A minibinder against a cupin domain-containing protein

The surface covered by this 91-residue minibinder lay across strands and loops of a cupin domain-containing protein from Candidatus Hydrogenedentes. It comprised a strand near the target's N-terminus, a short loop further along the chain, and a long C-terminal loop in which hydrophobic side chains sat among acidic ones. All structures were generated by a model, and the effects on binding were predicted by evaluating those structures, not measured.

Target sequence: MDSRPYLKVNAETQDKERSICGFRQRLLKKEDGAPTSVTRLRTDNAQAHWHRHTHEYYYVLSGEGAIIIDGEEVPVKAGDCVWIRPGHLHQAVGNFEALIMGTPPFDYDDVIMEPPGA

Starting binder sequence: GAYRELLRYAAKRRTGPREERRMRRIVRALVERLERALMEMGEVTRDFAYLFNTAFKLLSALERGDRRAGRERARQIVAAVRRYPSLKRYL

Predicted complex (target, then binder):
């Protein structure tokens, strides 16, 4: 319905939801029609998973930890930006907050917990 | 419970609109229970996370009318419970 050239969302107006990766506030979603989803995430007991189609990006806002990518521990801290190509198993570990971006937007059917090649 | 309903749904070749609406209600209630359980867990186990993620996928399929995906997701939940019987307590 809205024909404006932009969509502005403040995280504080978004419900905090629990996901398999932690507590999130979704800012831009698939249903908004944007080419990229954007989510604010506080990692908490995050589960390993991968995506068949979506490129995933972490921009770390605060805290520190790591992302295990295909078994490699990649340390992260505030200011780090990490690009994870489709097809690679990843798991955030530790207590940090990040913007998570996905292009194309994250879709529940593209969150795969079975190991790649299984 | 929801487990028996998922077993029945997974085995069907055809379903009508009333059956689809009923299954959607059952699965929505399941997702709500799993969300509450997840909020209360101190440690989220991988088998629980799989059940939760798959239940969301099932609800999504039911809401868009994708019967093939819905039956596949129902089969996945049944298989998960068979592998990890303690999950049945959530169904």
């Amino acid at each position: 319905m809205d024909s404006r050239p932009y969509l502005k969302v403040n995280a504080e107006t978004q419900d905090k939801e629990r996901s398999i990766c932690g507590f999130r506030q979704r800012l831009l979603k698939k249903e908004d029609g944007a080419p990229t989803s954007v989510t604010r995430l506080r990692t908490d007991n995050a589960q390993a998973h991968w995506h068949r189609h979506t490129h995933e990006y972490y921009y770390v806002l605060s805290g520190e930890g790591a992302i295990i990518i295909d078994g490699e521990e990649v340390p992260v801290k505030a200011g780090d930006c990490v690009w994870i190509r489709p097809g690679h198993l990843h798991q955030a570990v530790g207590n940090f907050e990040a913007l998570i971006m996905g292009t194309p937007p994250f879709d529940y059917d593209d969150v795969i917990m079975e190991p790649p090649g299984a | 419970g929801a487990y028996r309903e998922l077993l029945r749904y997974a085995a069907k070749r055809r379903t009508g609109p009333r059956e689809e609406r009923r299954m959607r209600r059952i699965v929505r209630a399941l997702v709500e229970r799993l969300e509450r359980a997840l909020m209360e867990m101190g440690e989220v186990t991988r088998d629980f996370a799989y059940l939760f993620n798959t239940a969301f996928k099932l609800l999504s399929a039911l809401e868009r009318g994708d019967r093939r995906a819905g039956r596949e997701r129902a089969r996945q939940i049944v298989a998960a419970v068979r592998r990890y019987p303690s999950l049945k307590r959530y169904l």

In the starting model, L38 and M39 in the binder's second helix rested on the target strand around R18, and V44, in the following binder loop, made a backbone hydrogen bond to target Q47. The third helix supplied most of the remaining contacts, running from binder R46, beside target A48 and M113, to binder R64, which formed a salt bridge with target D109. Each variant was compared with its parent, the best design up to that point.

1. N53I, in the binder's third helix, was predicted to stabilize the complex greatly. The asparagine had hydrogen-bonded to the backbone of target V111 and touched M113. Isoleucine gave up that bond but lay against target I20, Y108, V111 and M113, a largely nonpolar cluster that probably suited a branched hydrocarbon better than an amide. Elsewhere, binder A49 gained contact with target M113, while binder M39 left target F23 and binder R73 lost a salt bridge to target D109. This variant became the parent.

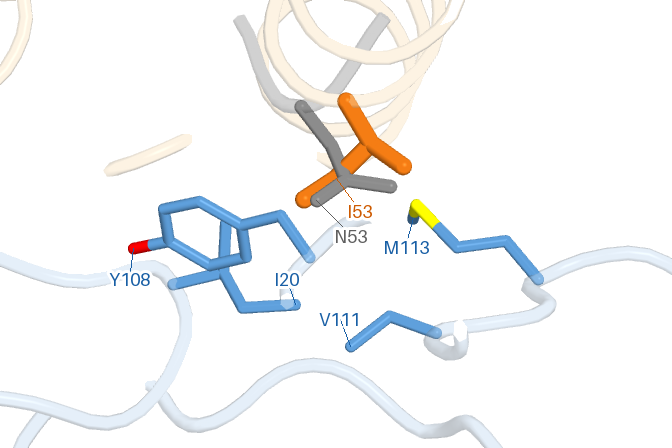
N53I is shown with the old side chain in gray, the new one in orange, and target I20, Y108, V111 and M113 in blue. Dashes in these pictures mark polar contacts in a single prediction; the text goes by what most predictions agree on, which may be fewer bonds.

2. With I53P at the same position, the modelled interface deteriorated sharply. Proline still met target Y108 but no longer reached I20, V111 or M113, and binder A49 also lost contact with M113. The loss of nonpolar packing was a likely cause, perhaps compounded by strain, since proline lacks the backbone NH needed for hydrogen bonding within a helix. I53 was retained.

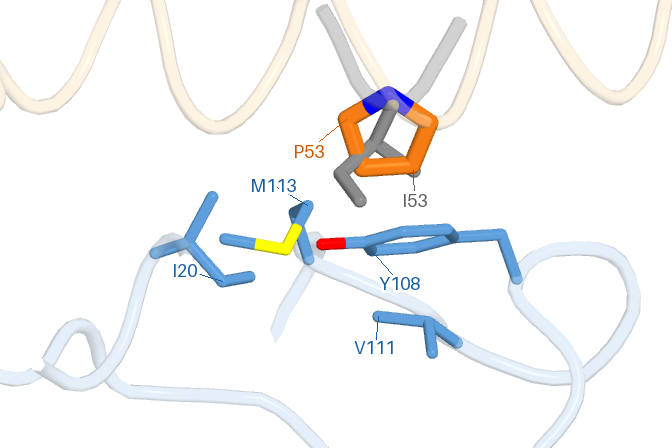
I53P is shown among target I20, Y108, V111 and M113.

3. Y50F, in the third helix, left predicted affinity essentially unchanged. Either ring leaned on target M113, an example of the common pairing of aromatic side chains with methionine. The tyrosine hydroxyl therefore seemed to add little in this parent, which kept Y50.

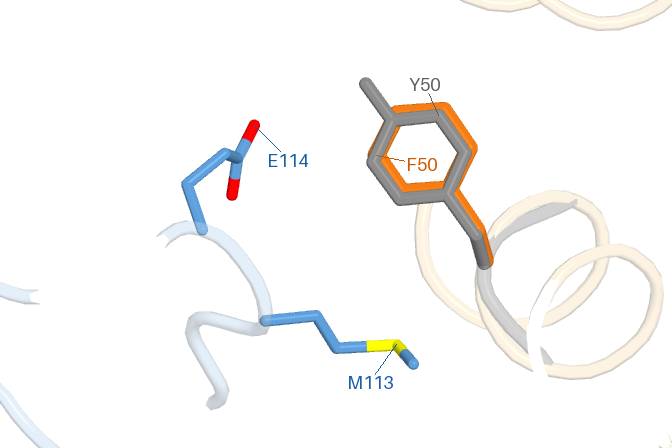
Y50F appears beside target M113 and E114.

4. M39N, in the second helix, performed on a par with the parent in silico. Methionine had lain along target E17 and R18, whereas asparagine formed a hydrogen bond to the R18 backbone. The polar contact may have roughly compensated for the lost packing. The edit was not carried forward.

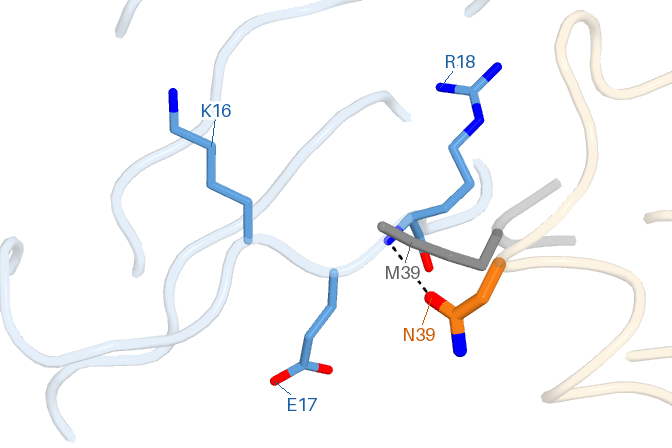
M39N is drawn with target K16, E17 and R18.

5. V44A, in the loop between the binder's second and third helices, decreased predicted affinity. The backbone hydrogen bonds to target N45 and Q47 survived, and binder E43 gained a contact with N45, so the contacts did not explain the decline. One possibility is that the β-branched valine helped hold the loop in a suitable shape. The parent kept V44.

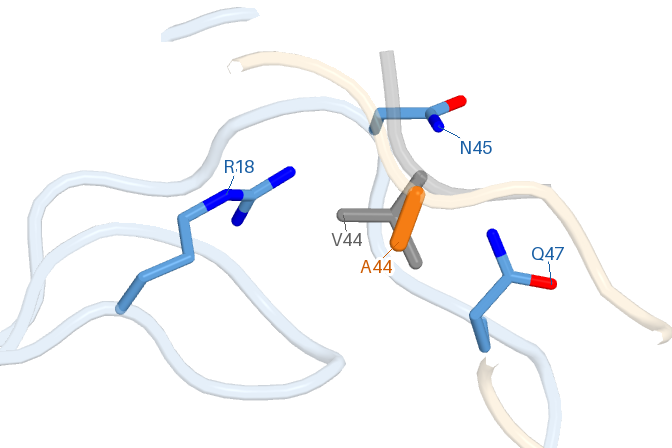
V44A is shown near target R18, N45 and Q47.

6. V44D, at the same loop position, was predicted to destabilize the complex. Aspartate preserved the backbone bonds and added packing and a hydrogen bond with target N45, but it also brought a negative charge close to the target's own D44. Repulsion, possibly together with the loss of valine's influence on the loop, may have outweighed the new contacts. Valine again stayed.

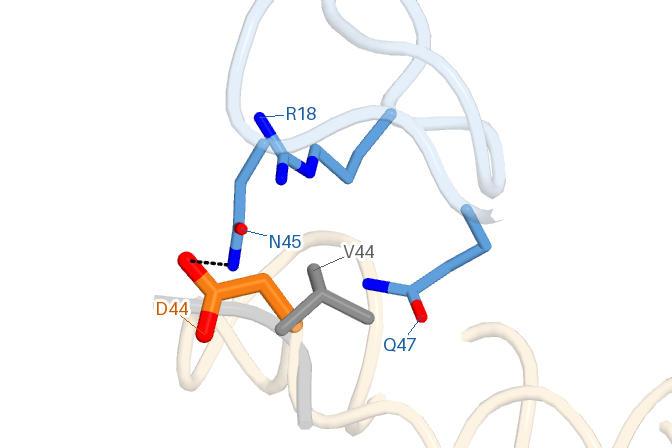
V44D appears with target R18, N45 and Q47.

7. Y50M, in the third helix, made no appreciable difference to the predicted stability of the complex. Methionine took over the tyrosine's contact with target M113, and binder M39 regained its contact with target F23. Taken with Y50F, this suggested that a sizeable nonpolar side chain sufficed here, with or without a ring. The parent was unchanged.

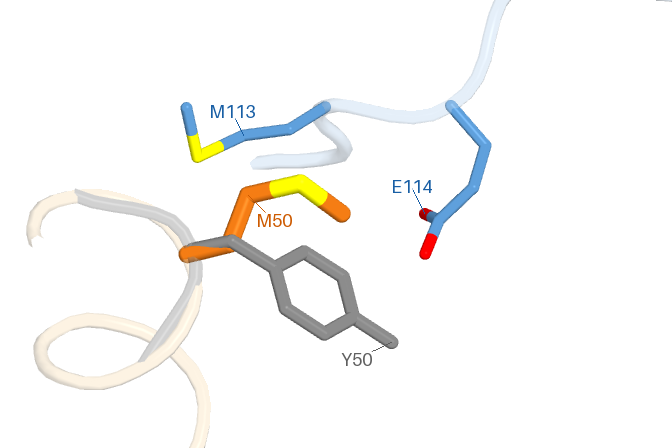
Y50M is drawn alongside target M113 and E114.

8. A49Q, also in the third helix, underperformed in silico by a wide margin. Glutamine touched the same target residues as alanine: I20, Q47 and M113. However, binder R46 lost its hydrogen bonds to the backbone of target A48 and M113, along with its packing against M113. New contacts from binder D47 and Y50 to the target stretch from E114 to P116 did not make up the difference. The longer, polar side chain probably crowded the site and displaced the arginine. A49 was kept.

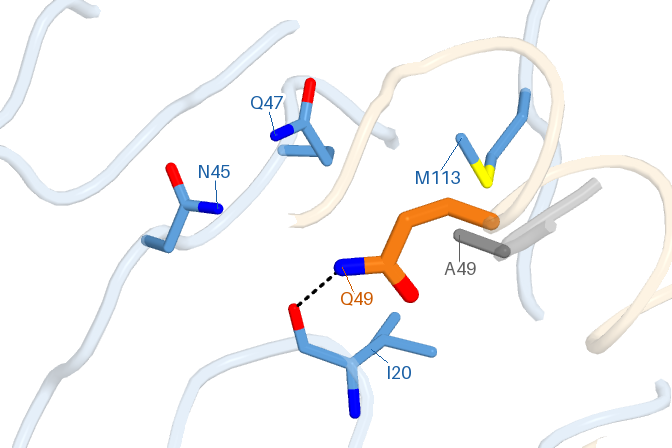
A49Q is shown among target I20, N45, Q47 and M113.

9. After S60A, further along the third helix, predicted affinity stayed about level. Serine had hydrogen-bonded to target D109, while alanine made no persistent contact with the target. That bond was apparently worth little, perhaps because water could serve the carboxylate about as well. The edit was not adopted.

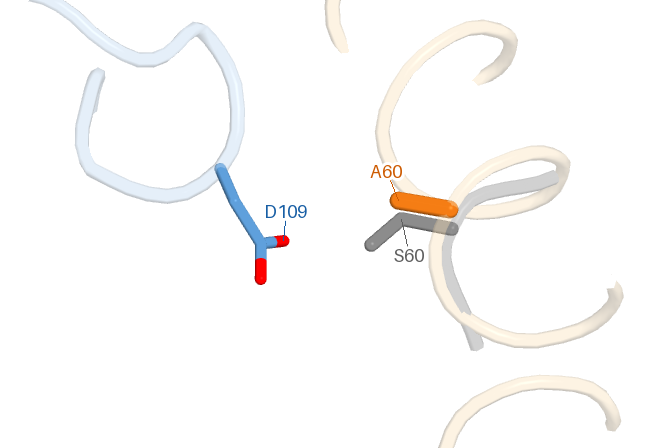
S60A appears opposite target D109.

10. With R46L, near the start of the third helix, the modelled interface deteriorated. Arginine had hydrogen-bonded to the backbone of target A48 and M113 and rested against M113, thereby bridging the short and long target loops. Leucine only grazed Q47 and M113. Its shorter side chain has no hydrogen-bond donor, which plausibly accounted for the decline. R46 remained.

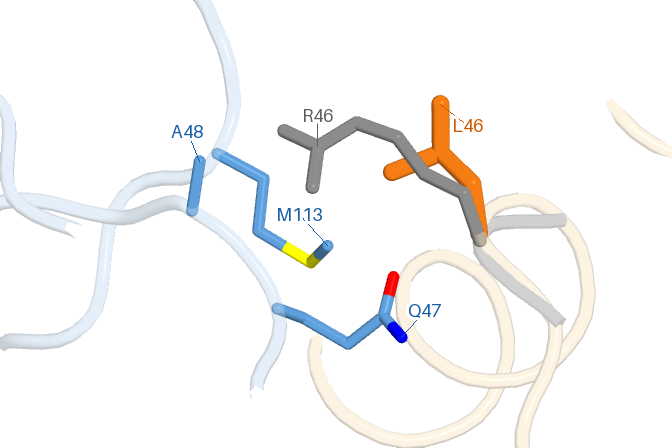
R46L is drawn with target Q47, A48 and M113.

11. A49V, a helical turn further on, roughly matched the parent in silico. Valine maintained alanine's contacts with target I20, Q47 and M113, although binder V44 lost its backbone hydrogen bond to Q47. Unlike glutamine, it left the bonds made by binder R46 intact. The site seemed to tolerate a compact branched residue without gaining from it, and alanine stayed.

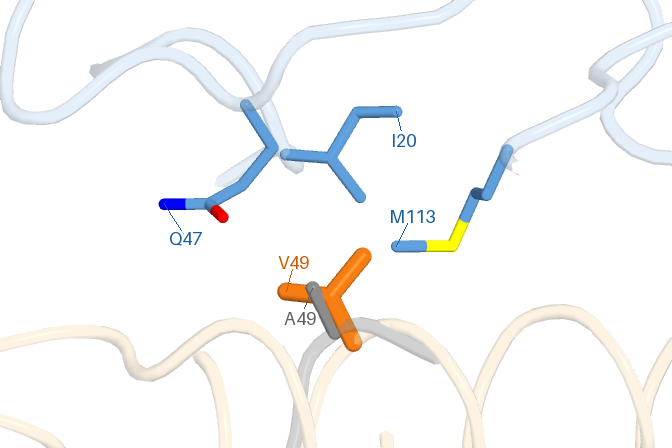
A49V is shown against target I20, Q47 and M113.

12. F56N, in the middle of the third helix, increased predicted affinity. Both phenylalanine and asparagine lay against target Y108, and the only added contact was between binder M39 and target F23. That contact had also appeared with Y50M, to no benefit, so the contacts offered no clear explanation. A smaller, polar residue may have been better suited to the surroundings of target Y108, which is flanked by D107 and D109. The variant, carrying N53I/F56N, became the parent.

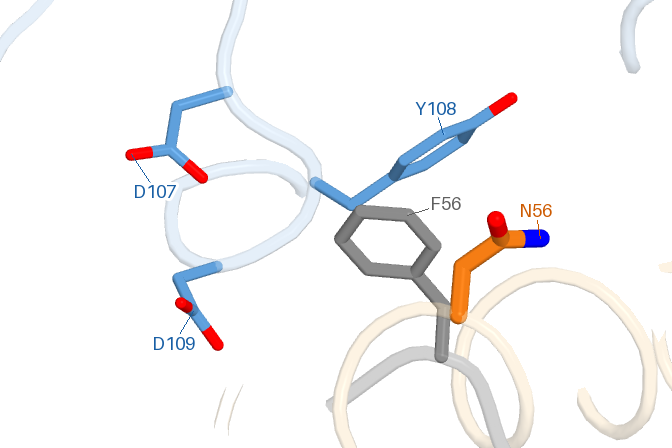
F56N appears beside target D107, Y108 and D109.

13. K57E, at the next binder position, was predicted to destabilize the complex severely. Lysine had stretched along target Y108 and D109 and donated a hydrogen bond to the backbone of V111. Glutamate kept only the Y108 contact. Binder R46 gained a hydrogen bond to the backbone of target E114, while binder M39 parted from target F23. Losing the lysine's bond and placing a negative charge by an acidic loop probably both contributed. K57 was retained.

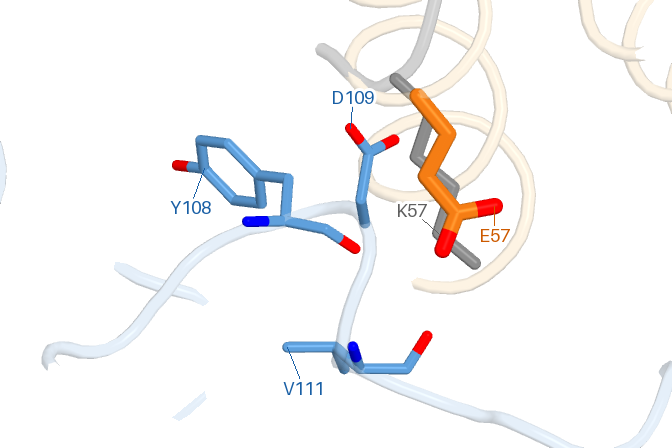
K57E is drawn with target Y108, D109 and V111.

14. K57Y brought a steep decrease in predicted affinity. Tyrosine touched target D109 but reproduced neither the packing against Y108 nor the bond to the V111 backbone, and binder M39 again lost target F23. Because tyrosine is neutral, charge repulsion could not explain both results at this position. The lysine's own reach, charge and hydrogen bonding seemed to matter, and it stayed in the parent.

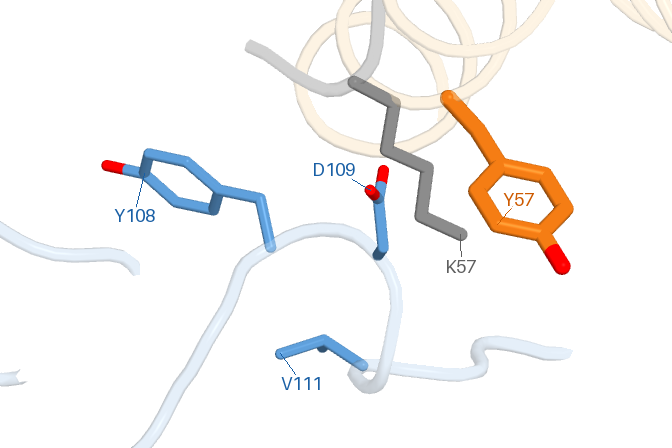
K57Y is shown next to target Y108, D109 and V111.

15. With S60N, in the third helix, the modelled interface improved. Serine had hydrogen-bonded to target D109 alone; asparagine bonded to both D107 and D109 and also fitted against D109. Since removing the serine hydroxyl had made little difference earlier, the benefit probably came from the amide's longer reach and fuller engagement of the aspartates. The parent now carried N53I/F56N/S60N.

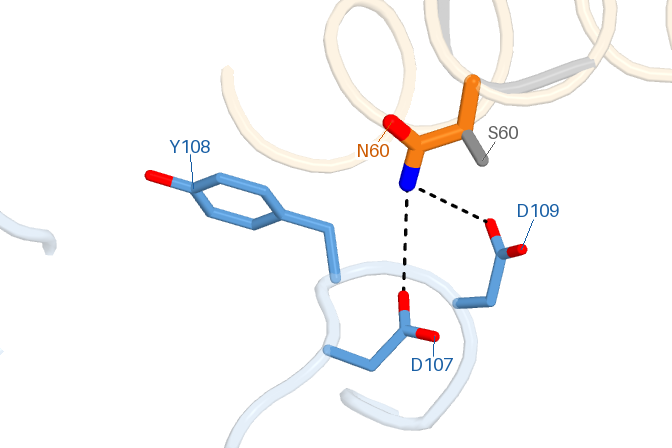
S60N appears with target D107, Y108 and D109.

16. A49L, earlier in the same helix, underperformed the new parent in silico. Leucine remained in contact with target I20 and Q47 but not M113. Binder V44 gained a contact with target R18 and lost its backbone bond to Q47, binder L38 left target S19, and binder I53 left target I20. As with glutamine, these scattered changes suggested that a side chain larger than valine disturbed the seating of its neighbours. A49 was kept.

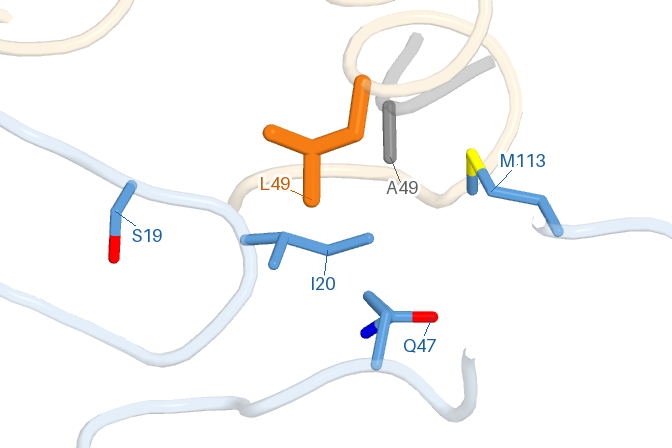
A49L is drawn among target S19, I20, Q47 and M113.

17. K57Y, made this time in the parent containing N60, was again predicted to destabilize the complex greatly. Here tyrosine lay against both target Y108 and D109, as lysine had, but it hydrogen-bonded to the backbone of D109 instead of V111. Preserving those packing partners was not enough, which pointed to the V111 bond, the positive charge or both as the lysine's main contribution. The edit was not kept.

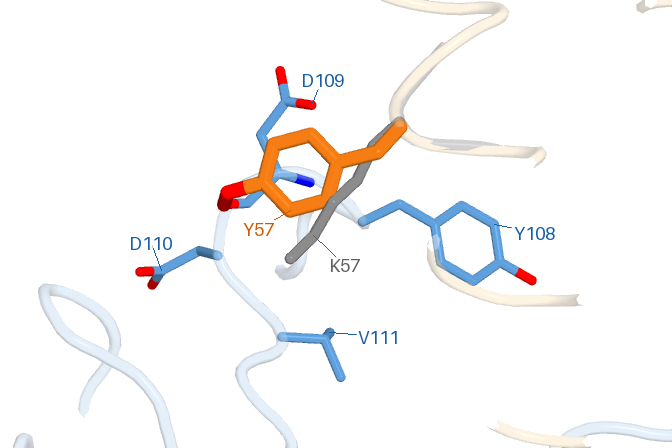
K57Y is shown with target Y108, D109, D110 and V111.

The best design of the series carried N53I/F56N/S60N. It far outperformed the starting design in silico, and its interface was predicted with confidence.

Final binder sequence: GAYRELLRYAAKRRTGPREERRMRRIVRALVERLERALMEMGEVTRDFAYLFITANKLLNALERGDRRAGRERARQIVAAVRRYPSLKRYL

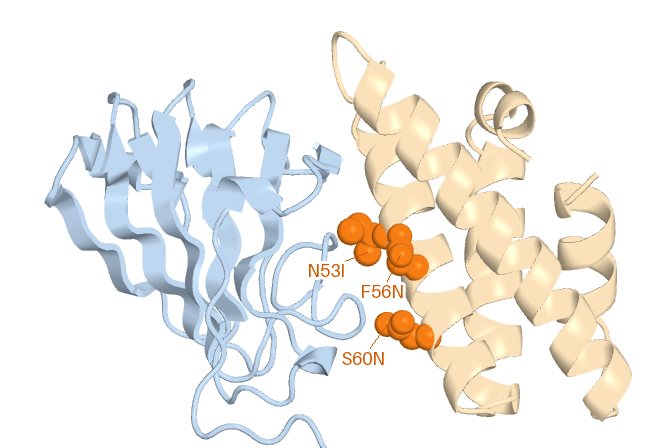
The whole final complex is shown with the target in pale blue, the binder in pale orange, and the side chains that differ from the start as orange spheres.

The predictions favored a binder whose third helix combined a hydrophobic centre with basic side chains reaching the target backbone. At the centre, binder I53 covered target I20, Y108, V111 and M113, where asparagine and proline fared far worse. On either side, binder R46 bonded to the backbone of target A48 and M113, and binder K57 to that of V111. Towards the target's D107 and D109, asparagine was preferred at binder positions 56 and 60, although the reason was clearer for 60. Binder L38, F52 and R64 also contacted the target in the final model, but their importance was not tested.

Around this core, the models favored alanine or valine at binder position 49 and valine at 44. They were more permissive at 50, which accepted tyrosine, phenylalanine or methionine, and at 39, which accepted methionine or asparagine. They argued against glutamine or leucine at 49, alanine or aspartate at 44, leucine in place of R46, and glutamate or tyrosine in place of K57.